Client: The target is A-type ATP synthase subunit E from Euryarchaeota: MDCIYSGEIMSLEKIIRKIEKDAEKEIAEINERIRVEREKLIKKAEKKAEIEKIKIISRGKKEAELEKQRIISSANVESRRKILNKKDQLIMKIISEASKKIVENRDIYQKFLKKLIKEVEIGDYDLMIREEDKDMLKGYPIADERIKDPGVIIRKKDRSLTIDNRIEKVIKRKEKDLRVGISKILFESE

The starting binder is: MSDDEFDPDDLEGLVFRMAVRAKRIAEESGDPDAEHNPLAQIEAAEKGLEILLEEEREEERRS

Computed backbone of the complex, before any changes:
């Protein structure tokens, strides 16, 4: 074996093994850097996804609580409206039943008509009444004209003033005061 | 709240007297919860009025 050829072959083979070893080391370092960067990107994406998950759940819980509060509030408003409607119906029924009692009891009705006439001070007048009420008001100046509804229309003979005291009209004029008074009696403490 | 306070010849008097009588009957029903429950209060007054009206219808039949 020639020492020169053996020395040159040994030197060249040693150089080639060093180049291959250095290349393998560089490839391993590149692969490790890629692995680390990939893991870093995956962890960052997972953390971002977890934050978004928490936000979605939190928003859903808040929206559910707001909807619950809206339903409760709507139920309370409807309950208060129902109470007010029932109060109004009862008040109107009392007014209606009192009106019926006035008209259906001839003694009460006569006294009521006389009071309505007495409360009006208009001088020379005549009265428009129902035909069936004529006998109740003997001695009063009764007009030829008749009305169909309970009560009395009081008219100056010169026609300059007419006061409509039909029971329906009297109730309509007094309605606010009647409602206030009934409400105080039924629903307020003494 | 006495119904003697109201003029029986006046529309207001008759209306308020009816309300007082209905309330008195409702209170005599003995429902203690009516004072603390607005719906129960109204229902008691409605029953009081119905009792009053039935009593008045019965009295008219006897006369």
């Amino acid at each position: 074996m020639d020492c020169i050829y053996s020395g040159e072959i040994m030197s060249l083979e040693k150089i080639i093994r060093k180049i291959e070893k250095d290349a393998e080391k560089e490839i391993a370092e590149i692969n490790e850097r890629i692995r680390v960067e990939r893991e870093k990107l995956i962890k960052k994406a997972e953390k971002k996804a977890e934050i978004e998950k928490i936000k979605i759940i939190s928003r859903g819980k808040k929206e559910a609580e707001l909807e619950k509060q809206r339903i409760i509030s709507s139920a309370n408003v409807e309950s208060r409206r129902k109470i007010l409607n029932k109060k109004d119906q009862l008040i109107m029924k009392i007014i209606s039943e009192a009106s019926k009692k006035i008209v259906e009891n001839r003694d009460i009705y006569q006294k009521f008509l006389k009071k309505l006439i007495k409360e009006v001070e208009i001088g020379d007048y005549d009265l428009m009444i129902r035909e069936e009420d004529k006998d109740m008001l003997k001695g009063y100046p009764i007009a030829d004209e008749r009305i169909k509804d309970p009560g009395v229309i009081i008219r100056k003979k010169d026609r300059s003033l007419t006061i409509d005291n039909r029971i329906e009209k009297v109730i309509k004029r007094k309605e606010k005061d009647l409602r206030v008074g009934i409400s105080k009696i039924l629903f307020e403490s003494e | 709240m006495s119904d003697d306070e109201f003029d029986p010849d006046d529309l207001e008097g008759l209306v308020f007297r009816m309300a007082v009588r209905a309330k008195r009957i409702a209170e005599e029903s003995g429902d203690p919860d009516a004072e603390h429950n607005p719906l129960a209060q109204i229902e008691a007054a409605e029953k009081g009025l119905e009792i009053l009206l039935e009593e008045e219808r019965e009295e008219e039949r006897r006369s």

Consultant: Every structure and binding outcome here is a prediction from a modelled interface, not a measurement.

Client: Suppose the binder gets Glu12Asp + Gln41Arg + Ile42Gly + Leu53Ala. What happens to binding?

Consultant: It is predicted to weaken greatly. Binder Ile42 rests against target Ile83, Lys86, Lys87 and Phe187, whereas glycine, lacking a side chain, only grazes target Leu90. Arg41 loses the hydrogen bond to the target's Phe187 backbone. These losses probably outweigh Asp12's new salt bridge to target Lys174.

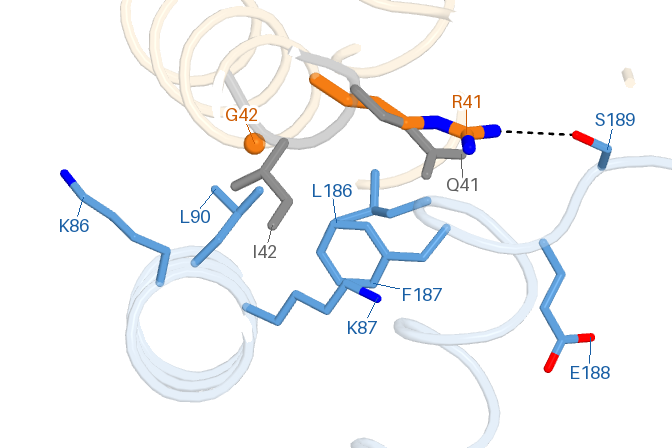
Ile42Gly and Gln41Arg, with old side chains gray and new orange, near target Lys86, Lys87, Leu90 and Phe187 in blue. Here and below, any dashes link polar atoms that lie close in one sampled model; the text goes by what most predictions agree on, which may be fewer bonds.

Client: Would Phe16Tyr + Ile42Leu + Glu46Leu + Glu56Gln be preferred over the starting design?

Consultant: No, the start is predicted to bind better. Tyr16 keeps phenylalanine's partners, and Leu42 trades target Ile83 and Lys86 for Leu90. Neutralizing binder positions 46 and 56 removes salt bridges to target Lys86 and Lys101, a plausible cost.

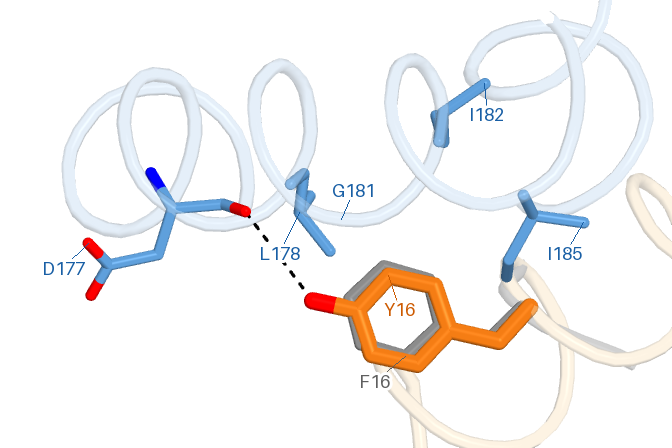
Phe16Tyr beside target Leu178, Gly181, Ile182 and Ile185.

Client: True or false: Phe6Trp + Asp9Trp + Leu53Tyr would cost some binding.

Consultant: True, the predicted loss is large. Trp9 adds target Ile108 to its Lys111 contact, while the other new rings find no new partners. Binder Met18 loses target Ile94, and binder Glu46 its bridge to target Lys86, but the contacts don't fully explain the drop.

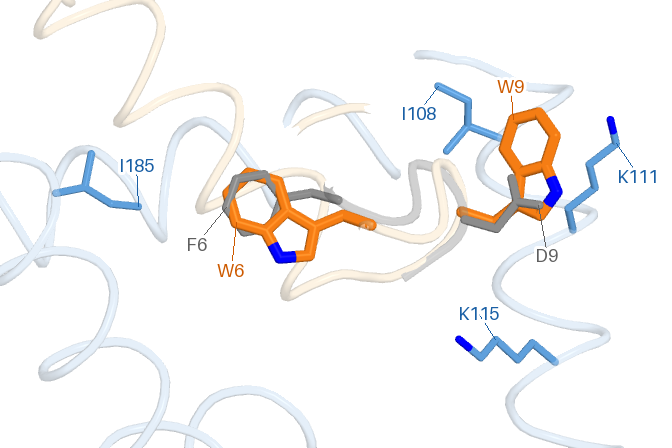
Asp9Trp and Phe6Trp with target Ile108, Lys111 and Ile185.

Client: Tell me whether Asp7Asn + Phe16Tyr + Lys23Asn + Pro38Ala affects binding.

Consultant: It seems to: predicted binding weakens. Tyr16 gains a hydrogen bond to the target's Asp177 backbone. However, neutral Asn7 loses the salt bridge to target Lys115, and the shorter Asn23 loses lysine's hydrogen bonds to the target backbone at Ile185 and Glu188.

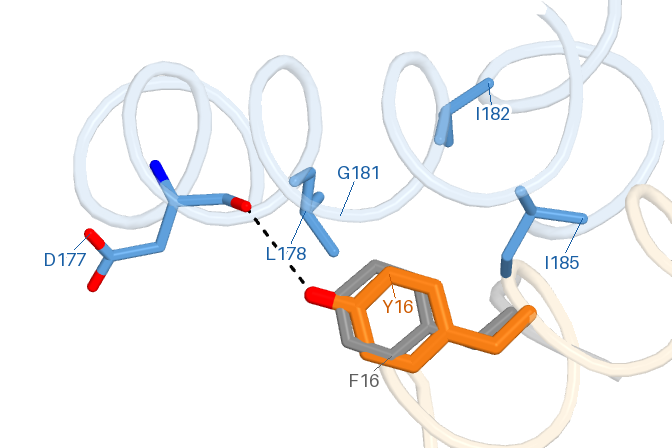
Phe16Tyr near target Asp177, Leu178 and Ile185.

Client: With Glu12Phe + Met18Phe + Ala19Glu, is binding tightened or loosened?

Consultant: Greatly loosened, by the prediction, and no reliable bound arrangement emerges. Binder Ala19 originally sits against target Ile185 and Leu186, so glutamate may force a charge into a hydrophobic patch. Either new phenylalanine could also contribute.

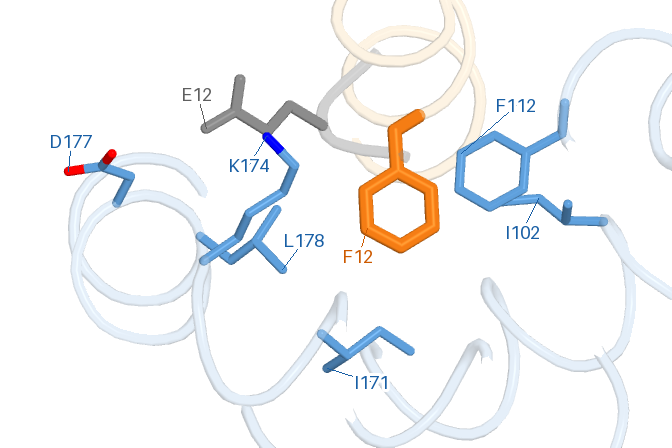
Glu12Phe with target Lys174, Asp177 and Leu178.

Client: Suppose Phe16Met + Ile42Arg + Leu49Ala is introduced. What happens?

Consultant: Binding is expected to weaken sharply. Met16 keeps the same partners, but Arg42 retains only target Lys86, and Ala49 keeps target Leu90 while losing Lys93 and Ile94. Thinner hydrophobic packing along the binder's third helix is a likely cause.

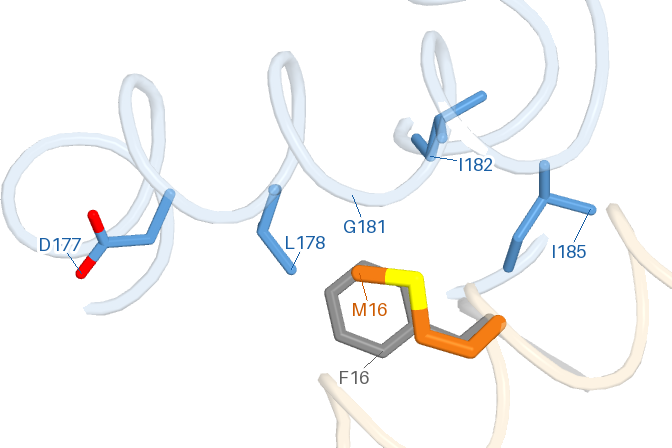
Phe16Met beside target Leu178, Gly181, Ile182 and Ile185.

Client: Would the Phe16Thr + Ala19Leu + Leu53Tyr + Glu56Met variant be preferred over the best design so far?

Consultant: No, the start is predicted to bind far better. The variant's placement is uncertain, so its contacts are unknown. Thr16 removes the ring covering target Leu178, Gly181, Ile182 and Ile185, Leu19 adds bulk nearby, and Met56 has no charge to pair with target Lys101.

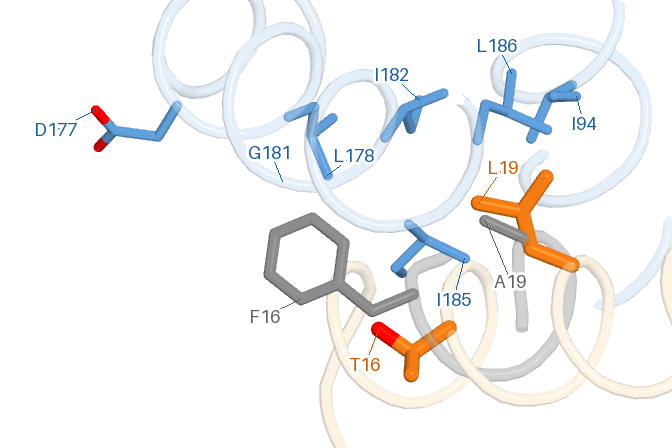
Ala19Leu and Phe16Thr with target Leu178, Ile182, Ile185 and Leu186.

Client: True or false: Val15Pro + Ala19Val + Glu43Lys would cost some binding.

Consultant: True, modelled binding falls. Val19 additionally reaches target Ile94 and Ile182, but Pro15 loses valine's contacts with target Ile95 and Ile182. Proline lacks a backbone amide hydrogen and may also strain the binder's first helix. Lys43 finds no lasting partner.

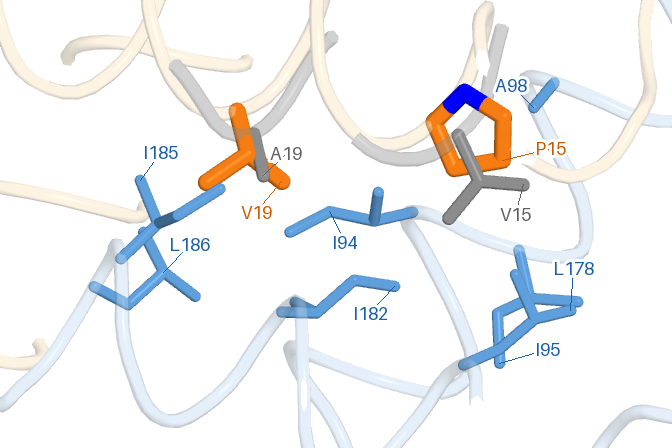
Val15Pro and Ala19Val near target Ile94, Ile95, Ala98 and Ile182.

Client: Tell me whether Asp9Ala + Glu12Asp + Glu50Arg affects binding.

Consultant: It seems to: predicted binding improves, and these mutations carry forward in the best design so far. Ala9, in a binder loop, touches target Phe112 as well as Lys111. The shorter Asp12 pairs with target Lys174 and avoids the like charge of target Asp177. Arg50 gives up a salt bridge to target Lys93. Better charge placement may help, but Glu12Asp also appears in the much poorer first variant, so it guarantees nothing.

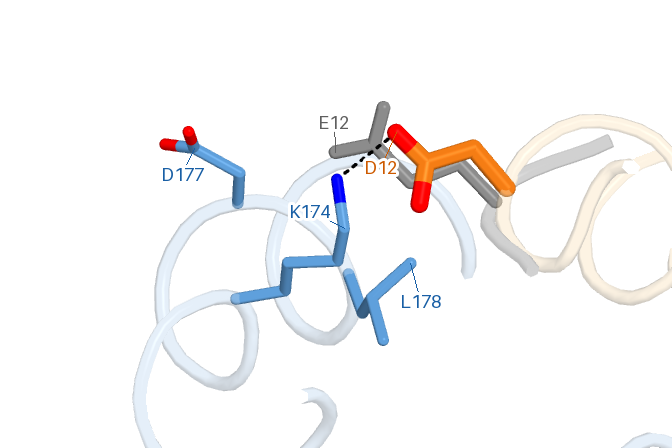
Glu12Asp beside target Lys174, Asp177 and Leu178.

Client: With Phe16Arg + Val20Leu + Glu46Ile added to that design, is binding tightened or loosened?

Consultant: Loosened, according to the model. Arg16 keeps only target Ile185, suggesting that a flexible, charged side chain suits this hydrophobic surface poorly. Leu20 meets the same residue as valine does, target Ile185, and Ile46 loses the salt bridge to target Lys86.

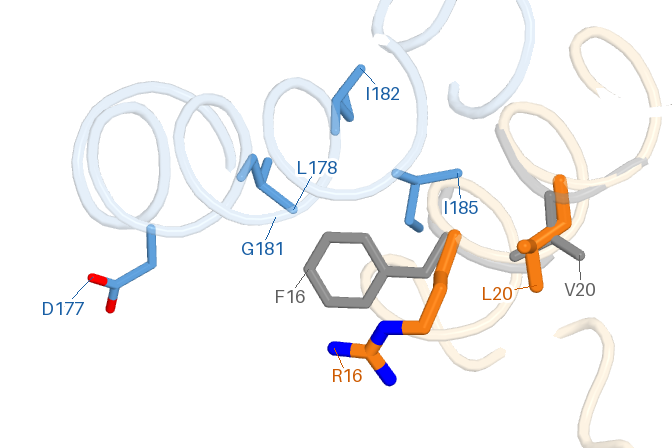
Phe16Arg and Val20Leu with target Leu178, Ile182 and Ile185.

Client: Suppose the binder gets Asp7Ala + Phe16Tyr + Ala19Leu. What happens?

Consultant: Predicted binding drops steeply. Ala7 loses salt bridges to target Lys111 and Lys115. Leu19 gains target Ile94 and Ile182, yet Tyr16 holds only target Ile185. Tyrosine keeps its full packing in earlier variants, so the bulkier Leu19 may be displacing it.

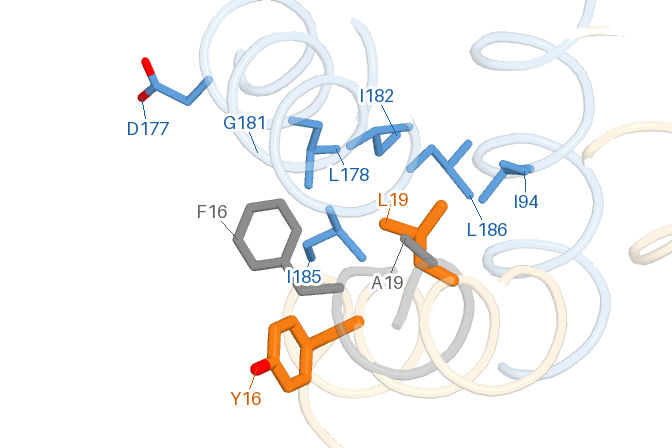
Phe16Tyr and Ala19Leu near target Ile94, Ile182, Ile185 and Leu186.

Client: Would Asp12Tyr + Ala45Glu + Glu56Lys be preferred over the best design so far?

Consultant: No, it is predicted to bind far worse. Tyr12 and Lys56 lose salt bridges to target Lys174 and Lys101, respectively. Glu45 gains one with target Lys86, but puts a charge where alanine faces target Leu90 and Leu186, probably a poor match.

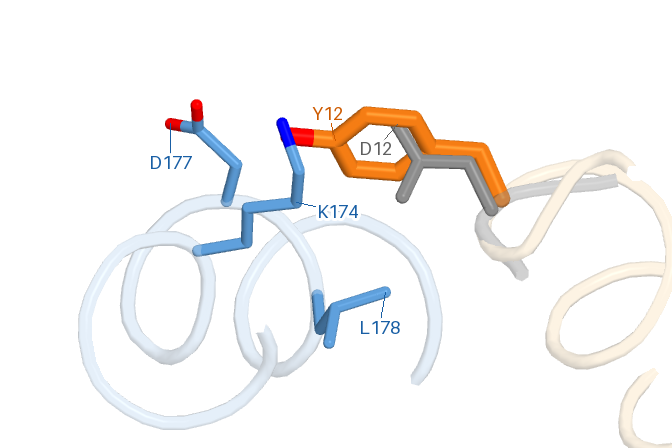
Asp12Tyr beside target Lys174, Asp177 and Leu178.

Client: True or false: Leu14Ala + Val15Ala + Ile42Val + Ala45Leu would cost some binding.

Consultant: False; it is predicted to gain binding, and all four mutations carry forward. Where binder Ala45 only brushes the target, leucine settles against target Leu90, Leu186 and Phe187. The smaller Ala14, Ala15 and Val42 shed contacts, while binder Leu11 gains target Ser99, Val170 and Ile171. Filling one hydrophobic gap while trimming elsewhere may seat the helices better, though no mutation is isolated.

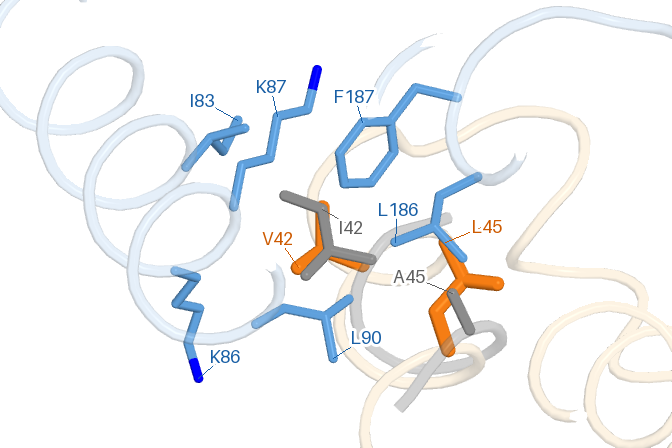
Ile42Val and Ala45Leu with target Lys86, Leu90, Leu186 and Phe187.

Client: Tell me whether Pro8Ala + Arg17Lys + Lys23Gln + Glu46Tyr affects binding.

Consultant: It seems to: computed binding weakens greatly, and the model cannot place the binder reliably. Binder Pro8 and Arg17 have little contact to lose. Likelier causes are disturbing Lys23's hydrogen bonds to the target backbone and removing Glu46's bridge to target Lys86.

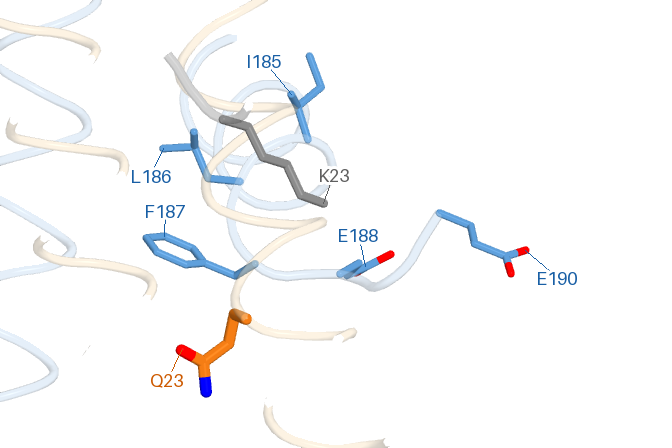
Lys23Gln, laid onto the earlier design's pose, near target Ile185, Leu186 and Glu188.

Client: With Leu11His + Ala15Lys + Glu43Tyr, is binding tightened or loosened?

Consultant: Much loosened, by the prediction, with no trustworthy complex to inspect. Beforehand, binder Leu11 nestles among target Ser99, Ile102, Val170, Ile171 and Leu178, and binder Ala15 meets target Ile182. Polar histidine and charged lysine probably fit these largely oily sites badly.

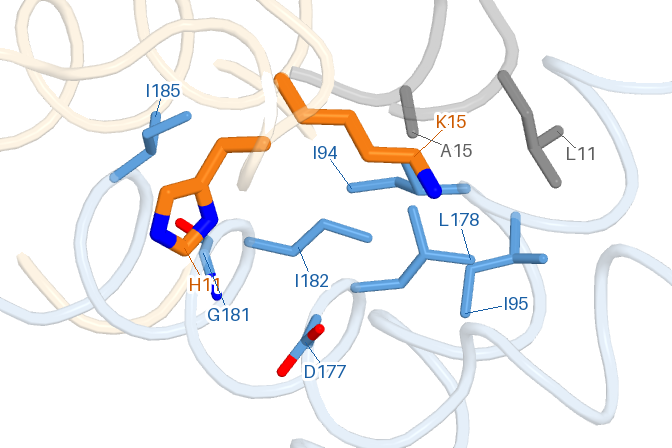
Leu11His and Ala15Lys, laid onto the earlier design's pose, near target Ile95, Leu178 and Ile182.

Client: Which design is best overall?

Consultant: The one carrying Asp9Ala + Glu12Asp + Leu14Ala + Val15Ala + Ile42Val + Ala45Leu + Glu50Arg. It is predicted to bind far better than the start, with a confidently modelled interface.

Its sequence is: MSDDEFDPADLDGAAFRMAVRAKRIAEESGDPDAEHNPLAQVEALEKGLRILLEEEREEERRS

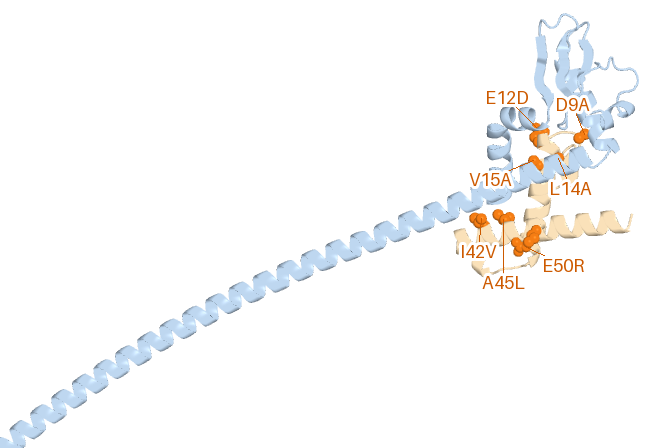
The final complex, with the target pale blue, the binder pale orange and side chains that differ from the start as orange spheres.

Client: What does this target want from a binder?

Consultant: The predictions favor a hydrophobic center spanning two binder helices. On the first, they favor Leu11 against target Ile102 and Ile171, Phe16 across target Leu178 to Ile185, and small side chains at 14, 15 and 19. On the third, they favor Leu45 and Leu49 around target Leu90, with valine or isoleucine at 42.

Around that center, they favor binder Lys23 bonding to the target backbone, and acids facing target lysines: Asp7 and Asp10 toward Lys115, Glu46 toward Lys86, and Glu56 toward Lys101. The bridge from binder position 50 appears dispensable.

Because the mutations come in groups, each preference is an inference. Still, the predictions argue against replacing binder Phe16 or Lys23, enlarging Ala19, putting proline at 15, stripping the acids at 7, 46 and 56, or bringing charge into the hydrophobic center.